# Editing a helical minibinder against a bacterial FHA domain protein

The starting design was an 82-residue minibinder that laid two helices against a bacterial FHA domain-containing protein, possibly just one domain of it. All structures and binding outcomes described here were computed by a predictive model, not measured.

Target sequence: MAICQCAVCSRYYDDTRFAVCPYCNAQGNAMADEMKTEAYGDAVRSEEKTIGLYFQEQDFDPVTGWLVCVSGTVRGRSFELHMNRNFIGRDRMMDIAITDDPRLCRQKHLSVTYDRRSDHFYIKNENGSVFVNNSPVQKAMELKENDTIRFGSGCYVFVPYCKQERGWQADENR

Starting design: NNLEKQLEIVRATIKKLDEFYEIVKKRMLEIYNEAKKGGASSEYIDLLLEAFNDFDEIYEEERRELRREKRQLEREIARLSQ

A model of the two together, with the target as the first chain:
Amino acid sequence: MAICQCAVCSRYYDDTRFAVCPYCNAQGNAMADEMKTEAYGDAVRSEEKTIGLYFQEQDFDPVTGWLVCVSGTVRGRSFELHMNRNFIGRDRMMDIAITDDPRLCRQKHLSVTYDRRSDHFYIKNENGSVFVNNSPVQKAMELKENDTIRFGSGCYVFVPYCKQERGWQADENR
Amino acid sequence: NNLEKQLEIVRATIKKLDEFYEIVKKRMLEIYNEAKKGGASSEYIDLLLEAFNDFDEIYEEERRELRREKRQLEREIARLSQ
């Protein structure tokens, strides 16, 4: 089966027809191949999915990092990032809802994804403008510890919990 | 107690939603594969994948809402047990 899921935008595409995700405009991005998921086999994905269901039945939904607002309307607040895709916007239905920021899109202004397989974080502008270290995000890019992110009316610092050898394993510290 | 019963319902709902999704995903991907093998037009194949992506987006939105509700209930139960 040739259908794979983009690690950044979560849309499915046929990798026999497209070398990289056609939806997130990752063309020419050196990180595009690192962002692929499910590219190469149902059997491998099935085993990982089974492990994932086991964790879900144990109600484990840990924090993986934070965005800390250092300037703007919500200065001093922190926002938890959980596994997989975290949509950010003003609407209460967002994974991170910042209802006090009038310059934030209601729905899906941006997303931050933690990919547990690579142990990396990725940021993507969705419906709104996003800057990382004063450079506009035009494609998905990897977030690094202490990156400064600007969106809406605020400036945020990215703080990973999951980094190096610190993270959440199937058992205590694996 | 009412909060614990609500939490149990949310957990069961997530489990049922995930099971339903896997059934639909399996069947939609089978239809996609059968259409490709049968020489279906690229327009038809594109519509099949677009329909699956639309379904997947709706599933993910519903699942996120349920997980947010679950997290809120878990925090409230923990707070009341203090």

At one end of the interface, binder Leu29, Tyr32 and Leu49 covered the target's Ile3. In the middle, binder Tyr21, Leu49, Phe52, Asn53 and Asp56 gathered around the target's Tyr12. The rest was largely charged, with helix 2 forming salt bridges to the target's Arg17, Lys108, Asp95, Asp61 and Asp59. Each step edited the best design so far and was compared with it.

## Helix 2 and its polar contacts

Step 1, K15H/R64V/E65K, was predicted to diminish binding. Binder Lys15, on helix 1, had no lasting contact. On helix 2, Glu65 had touched the target's Met93, while Arg64 lay against Phe87 and paired with Asp95, despite the nearby positive Arg85. The variant could not be placed reliably. Valine cannot form that salt bridge, a plausible cost, though no edit was isolated. The starting design was retained.

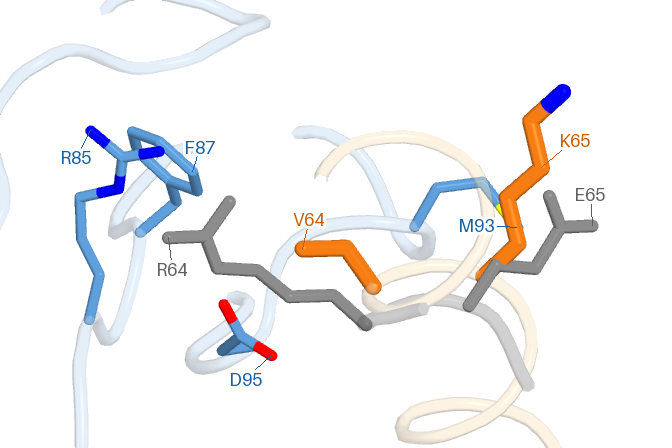
R64V and E65K near target Arg85, Phe87, Met93 and Asp95, with old side chains gray, new ones orange and target residues blue. These views use one predicted model apiece and draw its polar contacts as dashes; some don't hold up in repeat predictions, and the text doesn't count them.

With N53W/R64S in step 2, computed binding went down sharply. Binder Asn53 had fitted against the target's Arg11 and Tyr12 and hydrogen-bonded to the Tyr12 backbone. Tryptophan may have been too bulky there, and serine gave up the charge of Arg64. No dependable pose emerged to separate these explanations, and both edits were dropped.

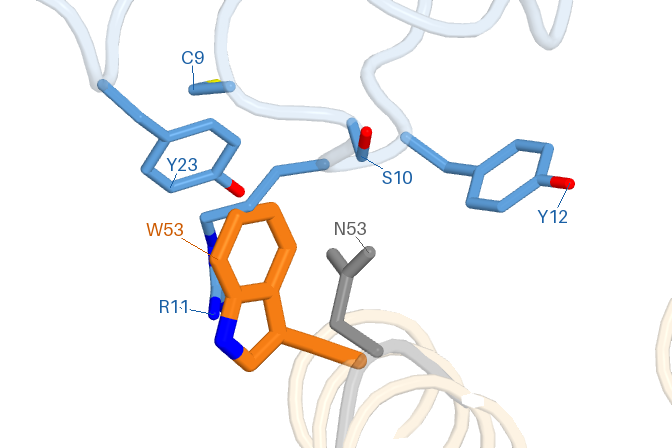
N53W, with the variant laid onto the earlier design's pose, near target Arg11, Tyr12 and Tyr23.

Step 3 made the single edit R71E, and predicted affinity decreased. Binder Arg71, far along helix 2, had paired with the target's Asp61 and rested on His82. The variant's placement was uncertain, but the charge reversal probably turned attraction to Asp61 into repulsion. Arginine stayed.

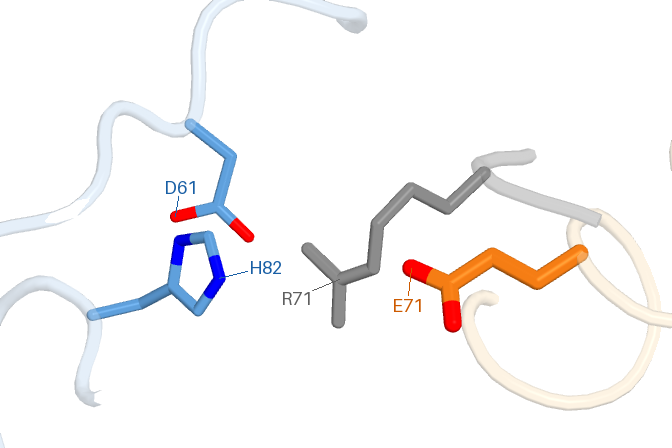
R71E beside target Asp61 and His82.

## The target's Met1, Met93 and Arg17

In step 4, K36Y/R68L was predicted to boost binding. Binder Lys36, on helix 1, had bonded to the target's Asp14 and Thr16, whereas tyrosine leaned on Met1. Leu68, on helix 2, kept arginine's contact with the target's Met93 but lost its hydrogen bond to the Met94 backbone. Both new side chains suited a greasy methionine neighbor.

The binder also shifted. Its Arg64 reached the target's Met93 backbone and its Arg67 paired with Asp95, while its Tyr32 and Leu49 let go of target Asp14 and Tyr12, respectively. Neither edit could be credited alone, and both were carried forward.

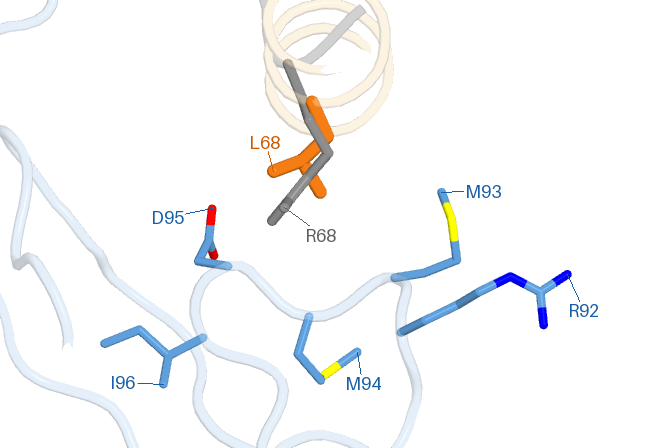
R68L near target Met93, Met94 and Asp95.

Y36M, in step 5, left computed binding about the same. Methionine gave up the tyrosine's contact with target Met1 and found no regular partner, suggesting that this contact mattered little. Tyr36 was kept.

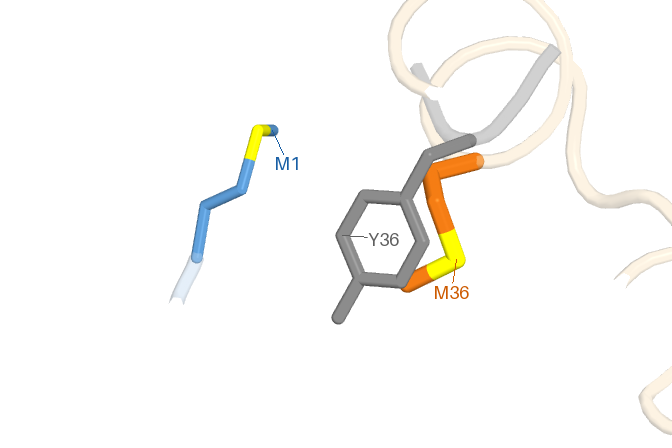
Y36M beside target Met1.

The predicted effect of Y36L/D46E in step 6 was negative. Binder Leu36 still touched the target's Met1, and binder Tyr32 regained its hydrogen bond to Asp14. On helix 2, however, Glu46 lost the salt bridge that aspartate had made with target Arg17. This seemed the likelier cost, since an extra methylene can misplace a carboxylate without changing its charge. Neither edit was adopted.

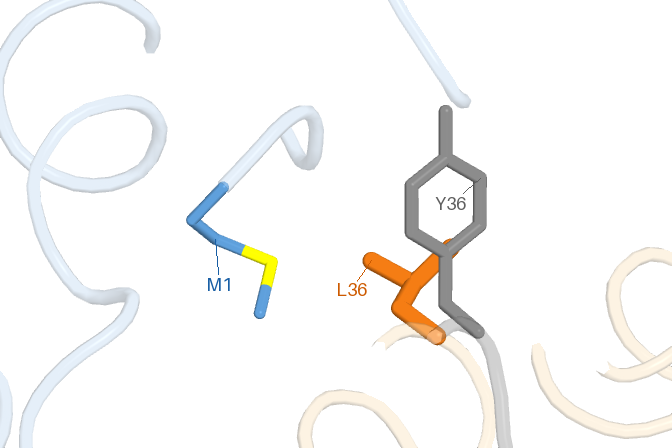
Y36L beside target Met1.

Step 7, N33E/Y36L/L49E, was predicted to be severely damaging. Binder Asn33, on helix 1, had touched the target's Tyr40, Tyr36 had met Met1, and Leu49 had covered Ile3 and Tyr13. The model found no convincing arrangement for the variant. Leu36 had still allowed docking in step 6, so suspicion fell on the glutamates, especially Glu49, which would bring a charge to a hydrophobic patch. All three edits were discarded.

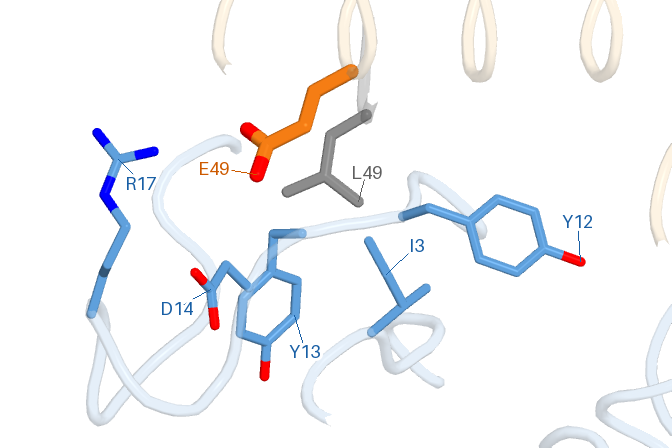
L49E near target Ile3, Tyr12, Tyr13, Asp14 and Arg17.

Predicted affinity increased with S42L in step 8. Binder Ser42, early in helix 2, had made no sustained contact. Leucine reached the target's Arg17, presumably using the nonpolar stretch of that long side chain, and binder Leu49 recovered its contact with Tyr12. This variant became the best design so far.

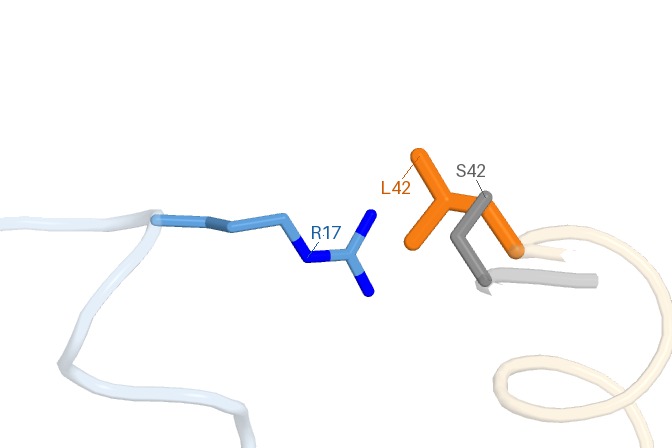
S42L beside target Arg17.

## Around the target's Tyr12 and Ser10

Step 9 introduced E19A/K25R on helix 1, and computed binding went down. Binder position 19 stayed clear of the target with either residue. Lys25 had lain against the target's Tyr12 and hydrogen-bonded to it, but arginine bonded to the Thr50 backbone instead. Leaving Tyr12 may have been costly even with the charge preserved. The pair was set aside.

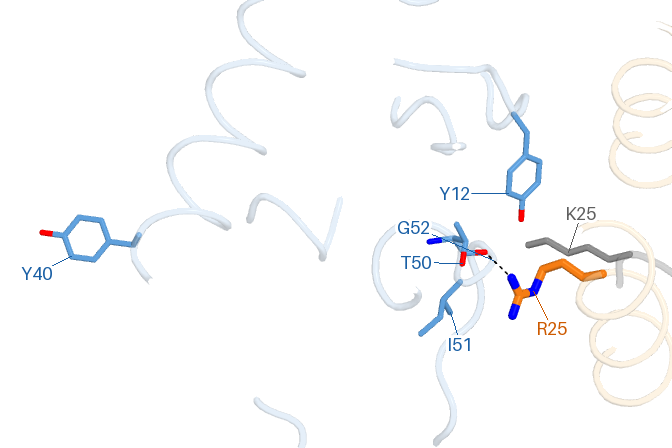
K25R near target Tyr12, Tyr40 and Thr50.

D56T/E74K, both on helix 2, was predicted to be advantageous in step 10. Binder Thr56 touched the target's Tyr12 as aspartate had, but offered the ring a methyl group and no charge. Glu74 had sat near the target's like-charged Asp59, whereas lysine hydrogen-bonded to that residue's backbone. Either a better neighbor for the ring or relief of repulsion could explain the gain. Both edits were kept.

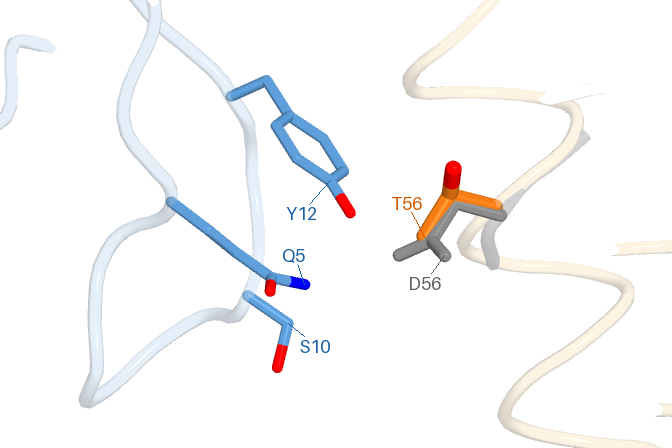
D56T near target Gln5, Ser10 and Tyr12.

In step 11, F52W/N53A was predicted to diminish binding. Binder Trp52 stayed against the target's Tyr12, but Ala53 touched only Arg11, losing asparagine's contact and backbone hydrogen bond with Tyr12. Binder Thr56 also left that ring, and Arg64 came near the target's positive Lys108. A looser hold on Tyr12 was the probable cause, so Phe52 and Asn53 remained.

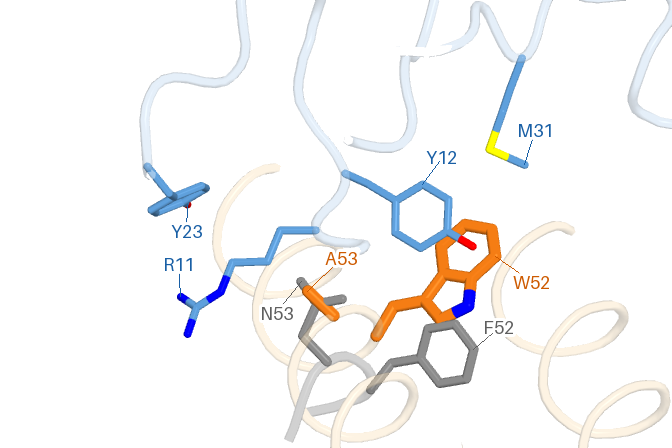
N53A and F52W near target Arg11, Tyr12, Tyr23 and Met31.

E60D was predicted to be tolerated in step 12, with no clear change. Binder Glu60, midway along helix 2, had hydrogen-bonded to the target's Ser10, while the shorter aspartate only grazed Ser10 and Arg85. The bond appeared dispensable, but the edit offered no gain and was not kept.

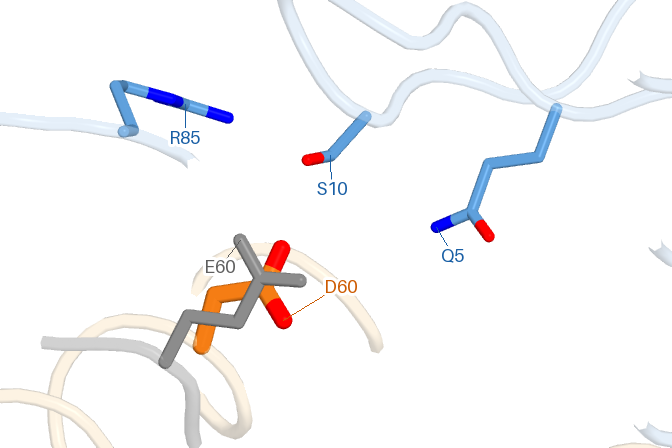
E60D near target Gln5, Ser10 and Arg85.

Predicted affinity was essentially unchanged by D18N in step 13. Neither residue at this helix 1 position held on to the target, consistent with the charge mattering little. Binder Glu60 still touched target Ser10, though without its hydrogen bond. Asp18 stayed.

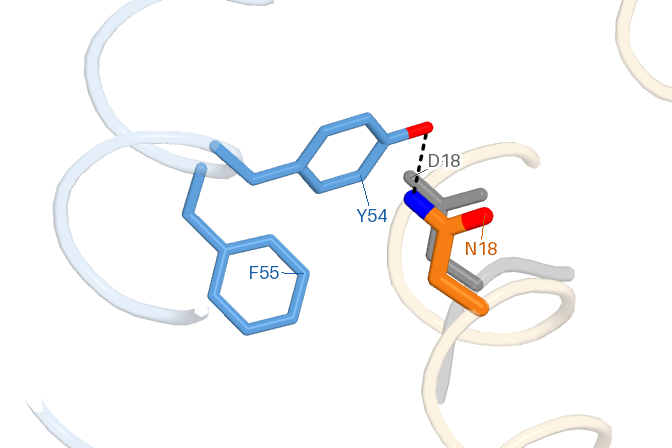
D18N near target Tyr54 and Phe55.

## The target's Ile3 patch and its Asp59 region

Step 14, Y32I/R67I, had a neutral predicted effect. Binder Tyr32 had covered the target's Met1 and Ile3 and bonded to Asp14, whereas isoleucine reached only Met1. Ile67 gave up arginine's contact with target Asp61. The contacts did not explain why these losses cost so little. Neither edit was carried forward.

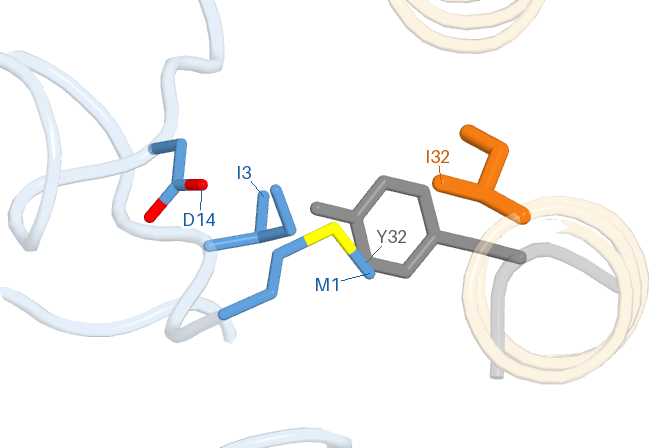
Y32I near target Met1, Ile3 and Asp14.

Computed binding held about level with L49Y/E61D in step 15. Binder Tyr49 extended leucine's contacts with target Ile3 and Tyr13 to Tyr12 and Asp14, and binder Asp61 preserved the salt bridge to Lys108. Binder Tyr36 gained a hydrogen bond to target Asp14 and Leu68 touched Met93, but Arg64 approached the like-charged Lys108. The broader contact brought no net benefit, and the best design so far stood.

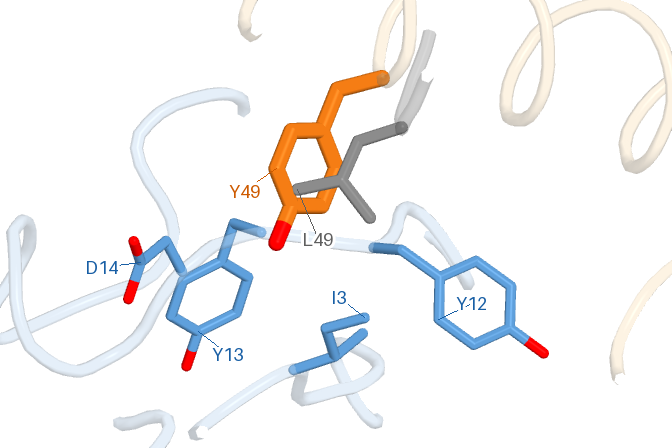
L49Y near target Ile3, Tyr12, Tyr13 and Asp14.

In step 16, D18N/Y36H made little difference to predicted affinity. Binder Asn18 now touched the target's Leu53, while His36 left Met1 and merely brushed Ala2, Asp14 and Thr16. Binder Arg67 gained a hydrogen bond to the target's Met83 backbone, and Glu60 lost its bond to Ser10. Position 36 again looked permissive. The edits were not retained.

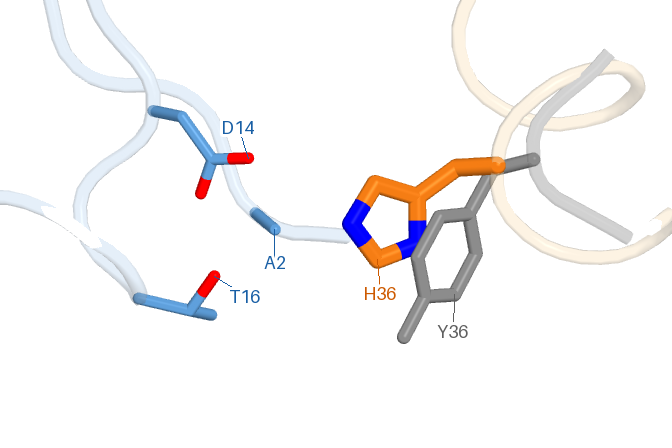
Y36H, with the old binder laid onto the new pose, near target Ala2, Asp14 and Thr16.

Step 17 combined E57D/E60F/K70R on helix 2, and computed binding went up. Binder Asp57 kept the salt bridge to target Arg11 and also nestled against it. Binder Phe60 replaced the hydrogen bond to Ser10 with contact from its ring. Arg70 preserved lysine's bonds to the target's Gln58 backbone and Asp59, and lay more fully against Asp59.

The pose moved as well. Binder Arg67 bonded to the backbone of target Phe60, while binder Tyr36, Leu49 and Arg64 lost contacts with Met1, Ile3 and the Met93 backbone, respectively, and Arg64 neared Lys108. Closer packing around retained salt bridges may have outweighed these losses. All three edits were carried forward, with the credit undivided.

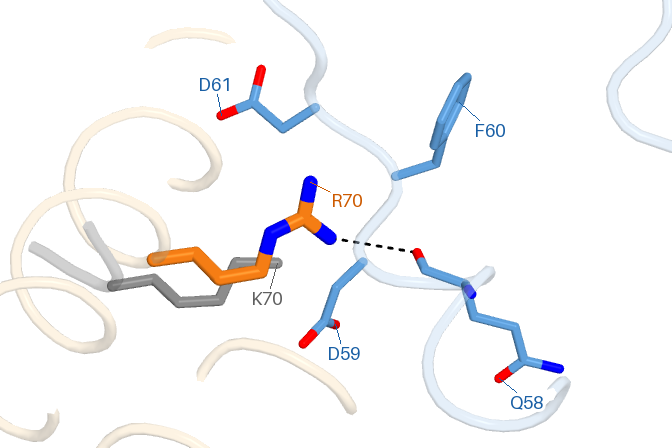
K70R near target Gln58, Asp59, Phe60 and Asp61.

L29I/L49F, in step 18, was predicted to be damaging. Binder position 29, on helix 1, moved from the target's Met1 to Glu34. Phe49 spread across target Ile3, Tyr12, Tyr13 and Asp14, where leucine had touched only Tyr12. The binder shifted, its Tyr36 regaining Met1 and its Asn53 bonding to Tyr23, but its Tyr21 lost the hydrogen bond to Tyr12. Since a ring at 49 had been accommodated in step 15, bulk alone was a weak explanation, and L29I or the shift may have contributed. Both edits were dropped.

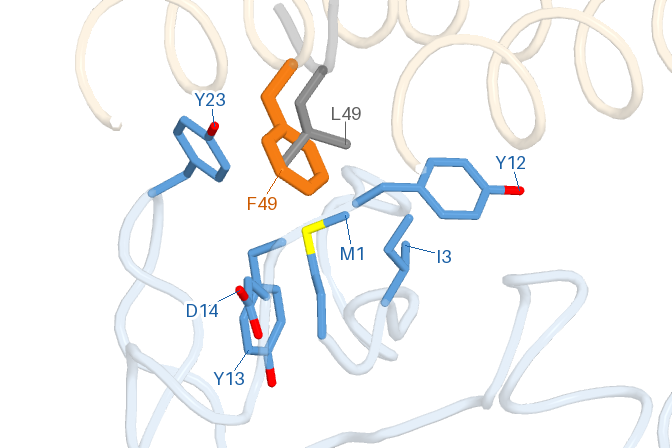
L49F near target Met1, Ile3, Tyr12, Tyr13, Asp14 and Tyr23.

## What this target wants from a binder

The best design overall came from step 17 and carried K36Y/S42L/D56T/E57D/E60F/R68L/K70R/E74K. Its predicted binding was far stronger than that of the start, and its interface was modelled with confidence.

Final design: NNLEKQLEIVRATIKKLDEFYEIVKKRMLEIYNEAYKGGASLEYIDLLLEAFNDFTDIYFEERRELRLERRQLKREIARLSQ

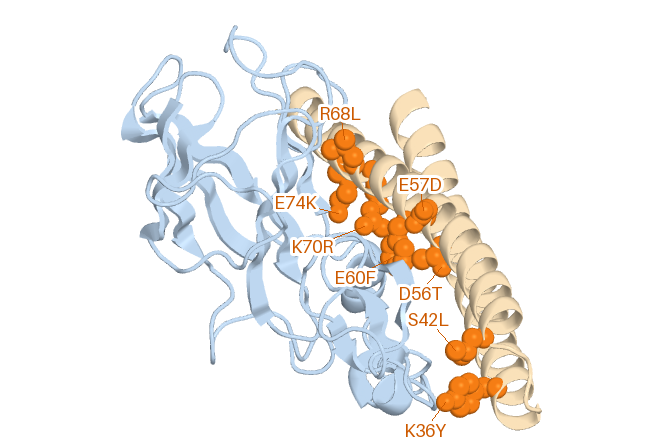
The whole final complex, with the target pale blue, the binder pale orange and side chains that differ from the start as orange spheres.

The predictions favored a close, mostly uncharged surround for the target's Tyr12: binder Leu49, Phe52 and Thr56 against the residue, Tyr21 hydrogen-bonded to it, and Asn53 bonded to its backbone. Binder Leu29 and Tyr32 supplied hydrophobic cover for target Met1 and Ile3, and Phe60 covered Ser10. Leucine at 42 helped when introduced, although its Arg17 contact was not evident in the final model. Positions 18 and 36 accepted some variety.

Elsewhere, the predictions favored matching charges. Binder Asp46 faced target Arg17, Asp54 and Asp57 faced Arg11, and Glu61 faced Lys108. The target's acidic side called for basic residues: binder Arg64 at Asp95, Arg67 and Arg71 at Asp61, Arg11, Arg70 and Lys74 at Asp59, and Arg75 at Glu80.

The clearest thing to avoid was an acid at binder position 71. On the weaker evidence of combined edits, the predictions also disfavored a charge at 49, replacing Asn53 or Arg64, and lengthening Asp46 or Lys25. Larger rings at 49 added contacts, but neither variant carrying one improved predicted binding.